Student: The target is bacteriophage protein gp37, from Eubacteriales: MLESINIRPYLAQYHDCIEEVTCGGESGEEARICDYAWILNTMMQCVEYNVSFHFKQTGAKFKRGNRIYQIDRKDQLTQAMKAGIDFRAVEK

The starting design is this 91-residue minibinder: SMSFEELAERAERILERMEERLAEEEEDEESDFRMRQKLLNLLARLAMLIREARAGGENVEDKMRLYRSFRAKAAEADDEIVERNFERLNQ

The predicted pose of the binder on its target:
């Protein structure tokens, strides 16, 4: 479940024990909108604290800018992968 | 270990290369992905050094400004890749 939350305080305190943050959109007919700007902001927070980040799937409704894309279930994983916004933490 | 200035130079070189790649017609998704991962790794290291410097009592405003510039350029490059991937789905 994707939410518009600021995880920076959590990362600041717990980044040493967090292996990975995984984000993704909801896949059903009742899916809430997954906002790309939100995903990107979360990824950049993970980079800042050197925590791995994985964008698992777009969900059925994916927003970028002012456009909302309807993404079939079969494409939700591959389109997230092709977005290429994953991050693997560096070793100290 | 590398200094902030050395890491920043590497980040700047990668950003220059990414701008050149954006102007090219040829697609090389694996190379672009690897460049992006290197850039993000450098950003993570820069952020760590900034935190250490601040904790040590240094003024980090100039370093933060440069870091934020690299972050903004990285986000711009991601924006173009995501747009290309999703345009096909609305045709």

How does it sit?

Tutor: Its second and third helices face the target. On the second, Leu40 and Ala44 rest against target Val47, and Arg51 reaches target Glu48. On the third, Asp79 and Glu83 pair with target Arg64, while Phe86 meets target Phe62, Tyr69 and Ile71. Every structure and binding outcome here is predicted, not measured.

Student: Would R51F tighten or loosen the grip on the target?

Tutor: Loosen it, by prediction. Binder Arg51 hydrogen-bonds to the backbone of target Glu48 and leans on Tyr49. Phenylalanine touches both but cannot donate that bond, which may explain the loss.

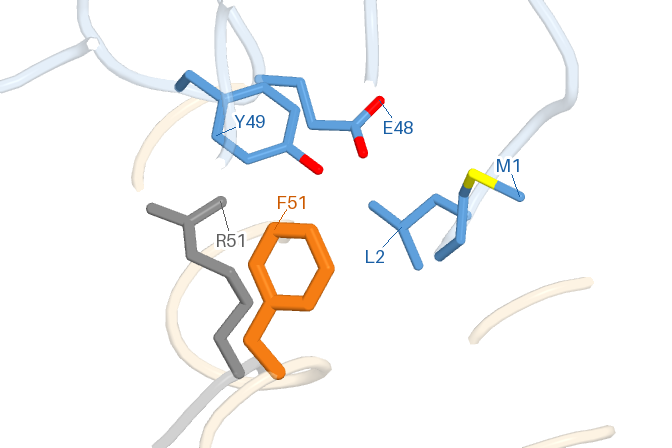
R51F near target Glu48 and Tyr49, with the old side chain gray, the new orange and target residues blue. In every panel, a dashed line is a polar contact in that particular model; the discussion ignores those that don't recur across predictions.

Student: With N85Q, on the third helix, would the complex be more or less stable?

Tutor: More stable, as modelled. Asn85 bonds to the backbone of target Lys82. The longer glutamine still touches Lys82 but bonds to target Gln79 and the backbones of Gln79 and Ala83. Reach probably helps, though binder Arg36 also shifts its contacts. The parent sequence, our running best, now carries N85Q.

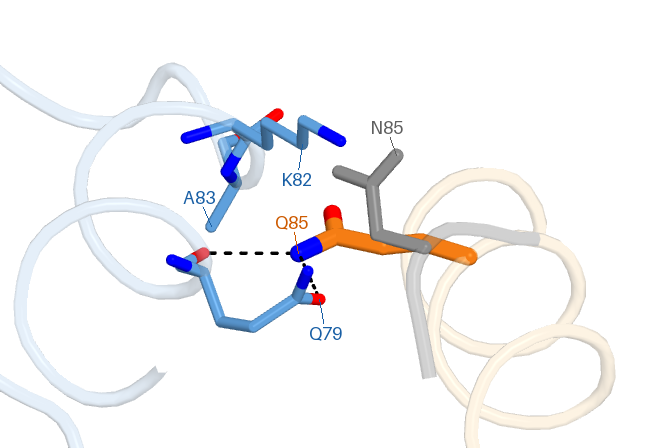
N85Q with target Gln79, Lys82 and Ala83.

Student: Is V82H worth keeping for binding?

Tutor: Not especially; predicted binding barely changes. Binder Val82 lies against target Tyr36 and Ala83. Histidine adds contact with Phe62 and a hydrogen bond to Arg64, without evident benefit, so valine stays.

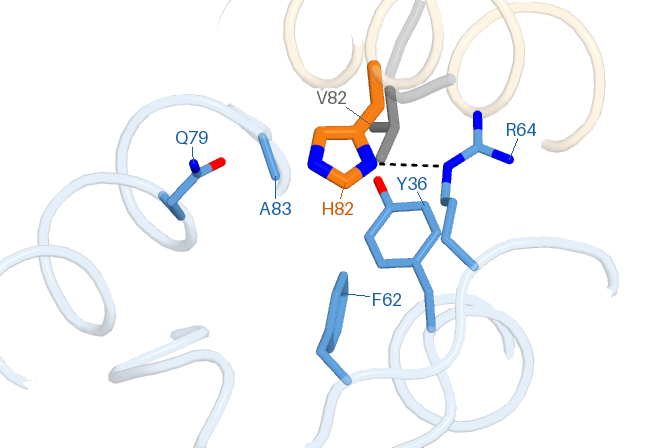
V82H among target Tyr36, Phe62, Arg64 and Ala83.

Student: Is A75G a gain or a loss?

Tutor: A predicted loss. Binder Ala75 nestles against target Leu40, which glycine hardly reaches. Losing the methyl group may weaken both that packing and the third helix itself.

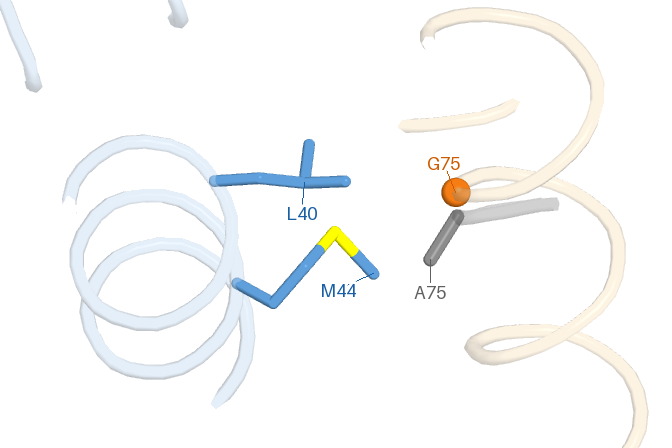
A75G beside target Leu40 and Met44.

Student: Would A44D tighten or loosen the grip?

Tutor: Loosen it greatly, the prediction suggests, with no reliable bound arrangement emerging. Binder Ala44 sits against target Val47 and Phe87, a greasy patch where burying a charge is probably costly.

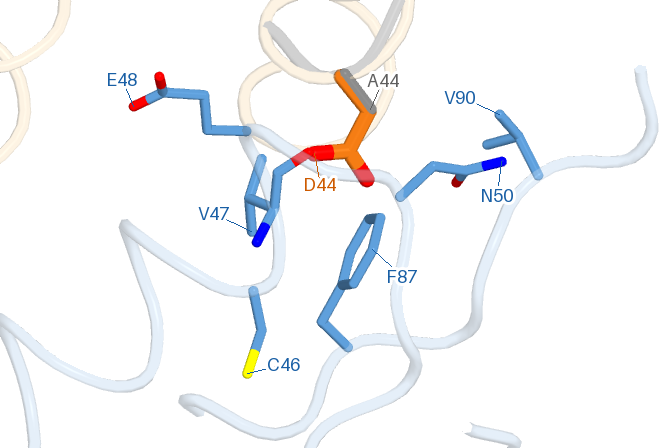
A44D laid onto the parent's pose, near target Val47 and Phe87.

Student: Would A44F make the complex more or less stable?

Tutor: Less stable, as computed. The ring keeps target Val47 but leaves Phe87, extending toward Glu48, Tyr49 and Asn50. With both replacements faring worse, I infer that this spot suits something small and nonpolar.

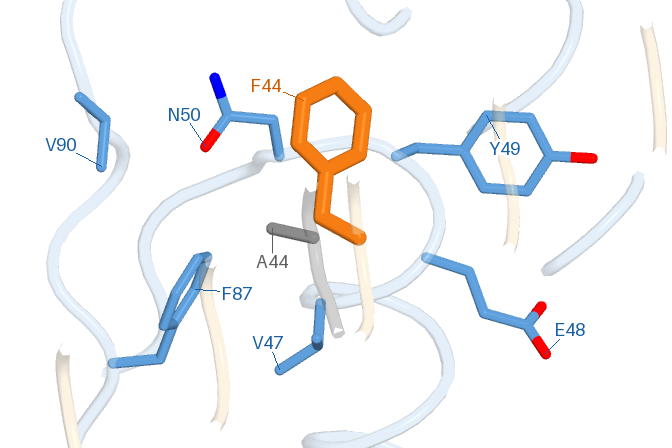
A44F with target Val47, Glu48, Tyr49, Asn50 and Phe87.

Student: Would E87A be worth adopting?

Tutor: Not particularly; expected binding is much the same. Binder Glu87 only grazes target Arg67 and Tyr69, and alanine makes no lasting contact, so little seems at stake. The parent sequence stands.

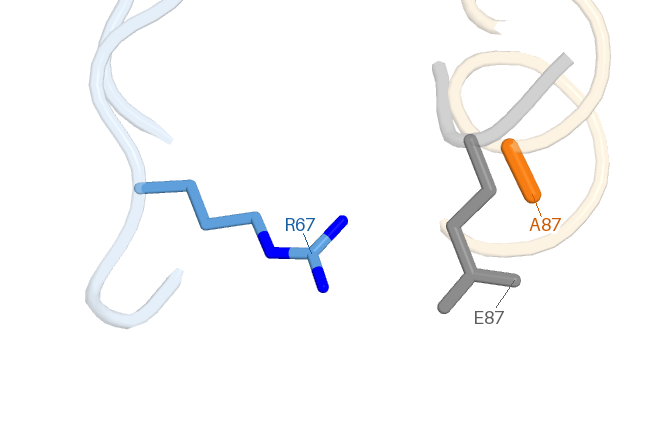
E87A near target Arg67.

Student: Does F86S count as a gain or a loss?

Tutor: A large predicted loss. Binder Phe86 lies among target Thr58, Phe62, Tyr69, Ile71 and Gln79. Small, polar serine retains only Tyr69, presumably leaving a largely hydrophobic pocket unfilled.

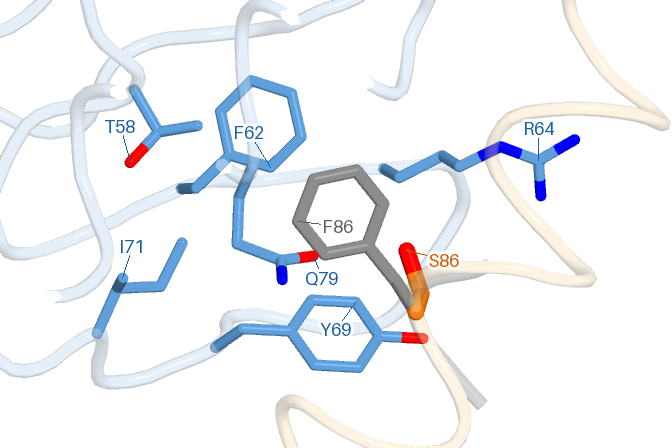
F86S among target Thr58, Phe62, Tyr69, Ile71 and Gln79.

Student: Does D79I tighten or loosen the hold?

Tutor: Likely neither, by prediction. Binder Asp79 forms a salt bridge with target Arg64. Isoleucine trades it for packing against target Leu40 and Arg64, while the backbone hydrogen bond to Arg64 survives. The exchange seems even, and aspartate stays.

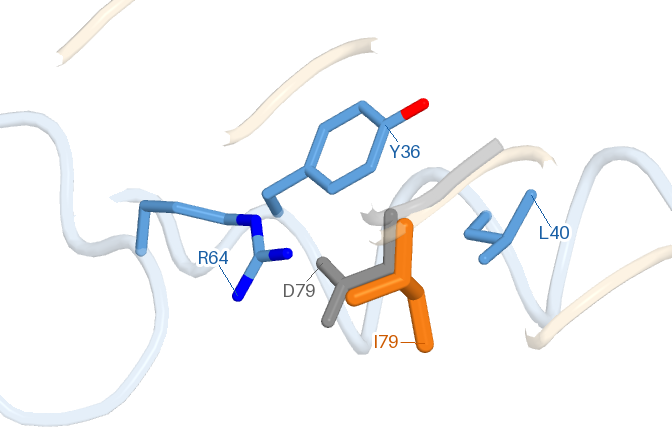
D79I with target Tyr36, Leu40 and Arg64.

Student: Is the complex more or less stable with R51L?

Tutor: Far less stable in the model, which finds no convincing placement. Leucine lacks arginine's length, charge and ability to bond to the backbone of target Glu48, and any of these could matter.

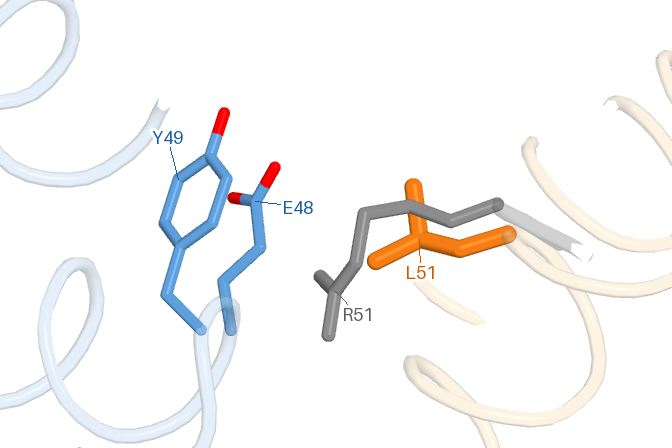
R51L beside target Glu48 and Tyr49.

Student: Is R51M worth keeping?

Tutor: No, predicted binding falls sharply, again without a dependable pose. Methionine is long and flexible but has no charged, hydrogen-donating tip to offer target Glu48. A long chain alone appears insufficient.

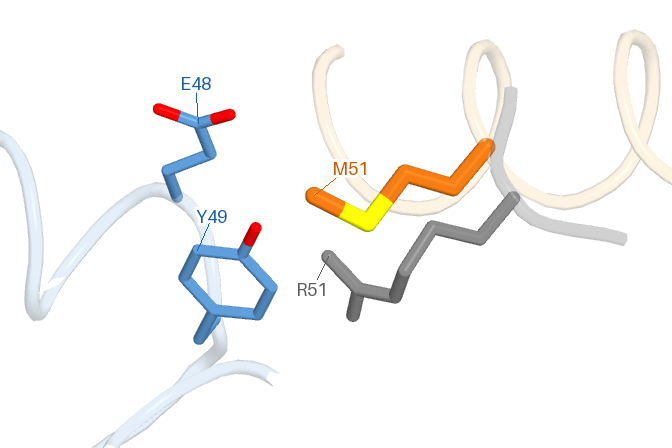
R51M beside target Glu48 and Tyr49.

Student: Is L89I a gain or a loss?

Tutor: Seemingly a wash for predicted binding. Near the end of the third helix, Leu89 touches target Ile71 and Gln79. Isoleucine keeps only Gln79, suggesting the Ile71 contact is dispensable here. Leucine remains.

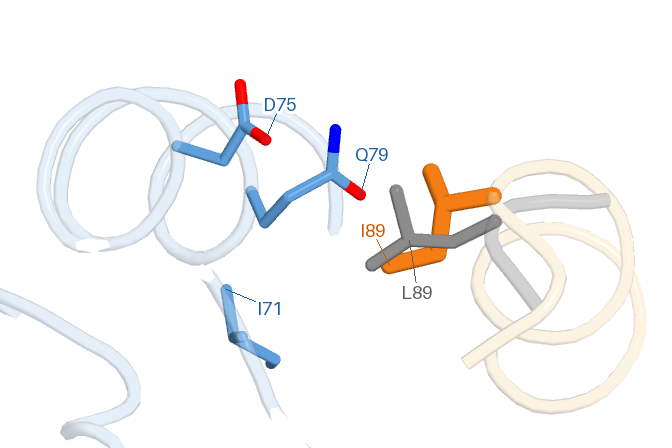
L89I near target Ile71 and Gln79.

Student: Would R51Y tighten or loosen the grip?

Tutor: Loosen it considerably, as modelled. Tyrosine touches and hydrogen-bonds to target Glu48, but arginine's backbone bond and Tyr49 contact disappear, and binder Tyr67 loses Glu48. Every replacement tried removes both the positive charge and that backbone bond, so either may be the cause.

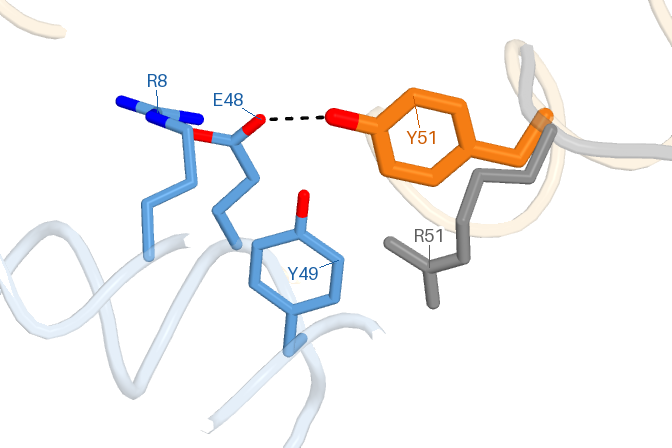
R51Y with target Arg8, Glu48 and Tyr49.

Student: Would R71Q leave the complex more or less stable?

Tutor: More stable, by prediction. Binder Arg71 rests on target Met44 and pairs with Glu48, but lies near the like-charged Arg8. Neutral glutamine keeps Met44, while binder Arg68 takes over the salt bridge, itself approaching Arg8. Less crowding of positive charge is a plausible, unproven explanation. R71Q joins the parent sequence.

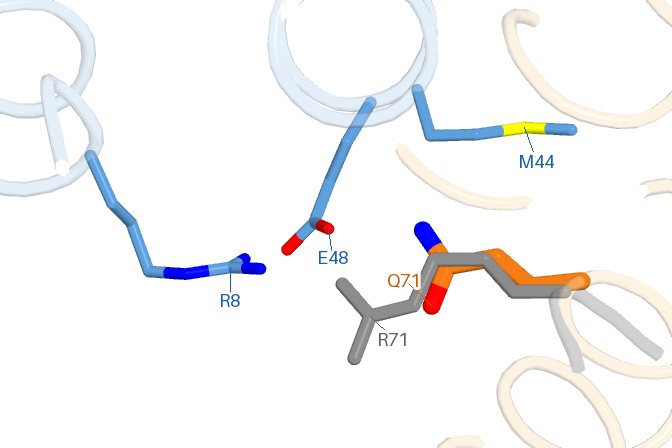
R71Q with target Arg8, Met44 and Glu48.

Student: On this parent sequence, is V82H worth keeping?

Tutor: Yes, predicted binding improves, and it is carried forward. Histidine retains valine's contacts with target Tyr36 and Ala83, adds Phe62, and both packs against and hydrogen-bonds to Arg64. Elsewhere, binder Gln71 bonds to target Glu48, and binder Arg45 and Met48 reach the target's tail at Glu91 and Lys92. However, binder Glu83 loses its salt bridge to target Arg64, and Gln85 its bonds to Gln79. Only R71Q separates this from the earlier V82H trial, so context seems to matter, though the contacts don't settle how.

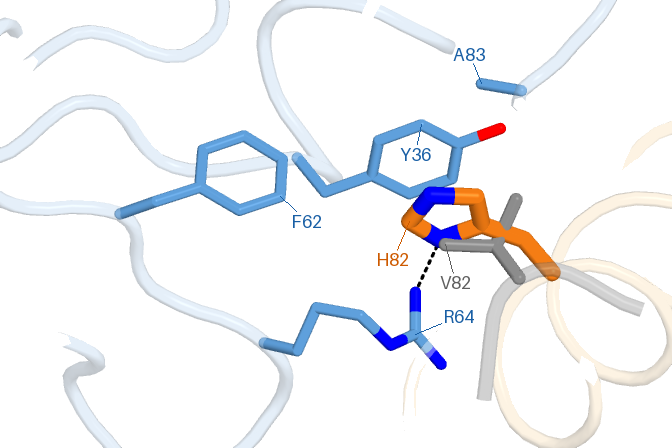
V82H among target Tyr36, Phe62, Arg64 and Ala83.

Student: Is Y67I a gain or a loss?

Tutor: A loss, as computed. Binder Tyr67 lies against target Glu48, whereas isoleucine finds no steady partner. The bond from binder Gln71 to Glu48 also vanishes, so the ring may help organize this region.

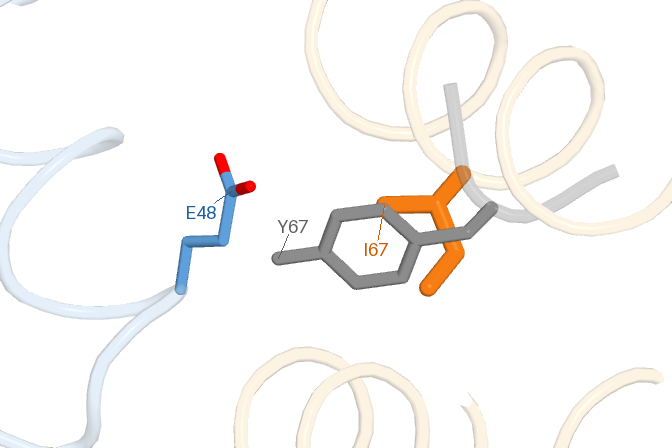
Y67I beside target Glu48.

Student: Would E83L tighten or loosen the grip?

Tutor: Probably neither, the model suggests. Binder Glu83 now only brushes target Arg64, so there is little to lose. Leucine packs against Arg64 without a clear return, and glutamate stays.

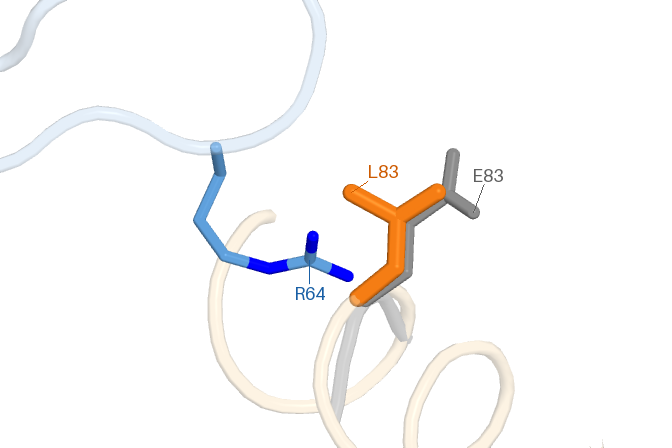
E83L beside target Arg64.

Student: Which design is best overall?

Tutor: The one carrying R71Q/V82H/N85Q, predicted to bind far better than the start, with a confidently modelled interface: SMSFEELAERAERILERMEERLAEEEEDEESDFRMRQKLLNLLARLAMLIREARAGGENVEDKMRLYRSFQAKAAEADDEIHERQFERLNQ

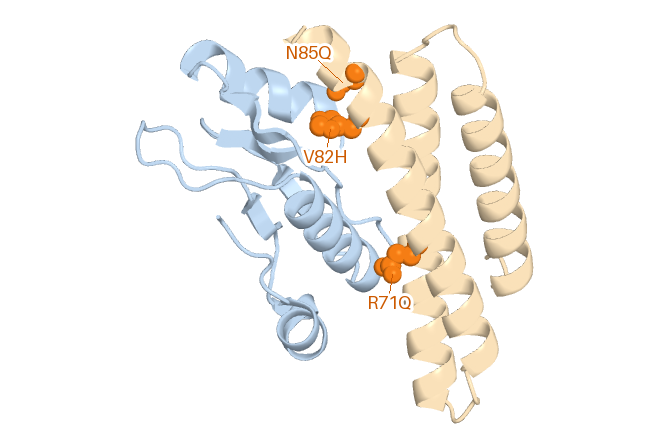
The final complex, target pale blue and binder pale orange, with side chains that differ from the start as orange spheres.

Student: What does this target want from a binder?

Tutor: The predictions favor a large hydrophobic ring at binder position 86, against target Phe62, Tyr69 and Ile71, and small alanines at 44, against target Val47 and Phe87, and at 75, near target Leu40. Around target Glu48, they favor arginine at binder position 51, tyrosine at 67 and neutral glutamine at 71. Glutamine suits 85, beside target Lys82, and histidine at 82 helps near target Arg64 once Gln71 is present. Binder positions 79, 83, 87 and 89 tolerate the mutations tried.

The predictions argue against acid or bulk at 44, glycine at 75, shrinking Phe86 or Tyr67, and swapping Arg51 for a hydrophobic or aromatic side chain.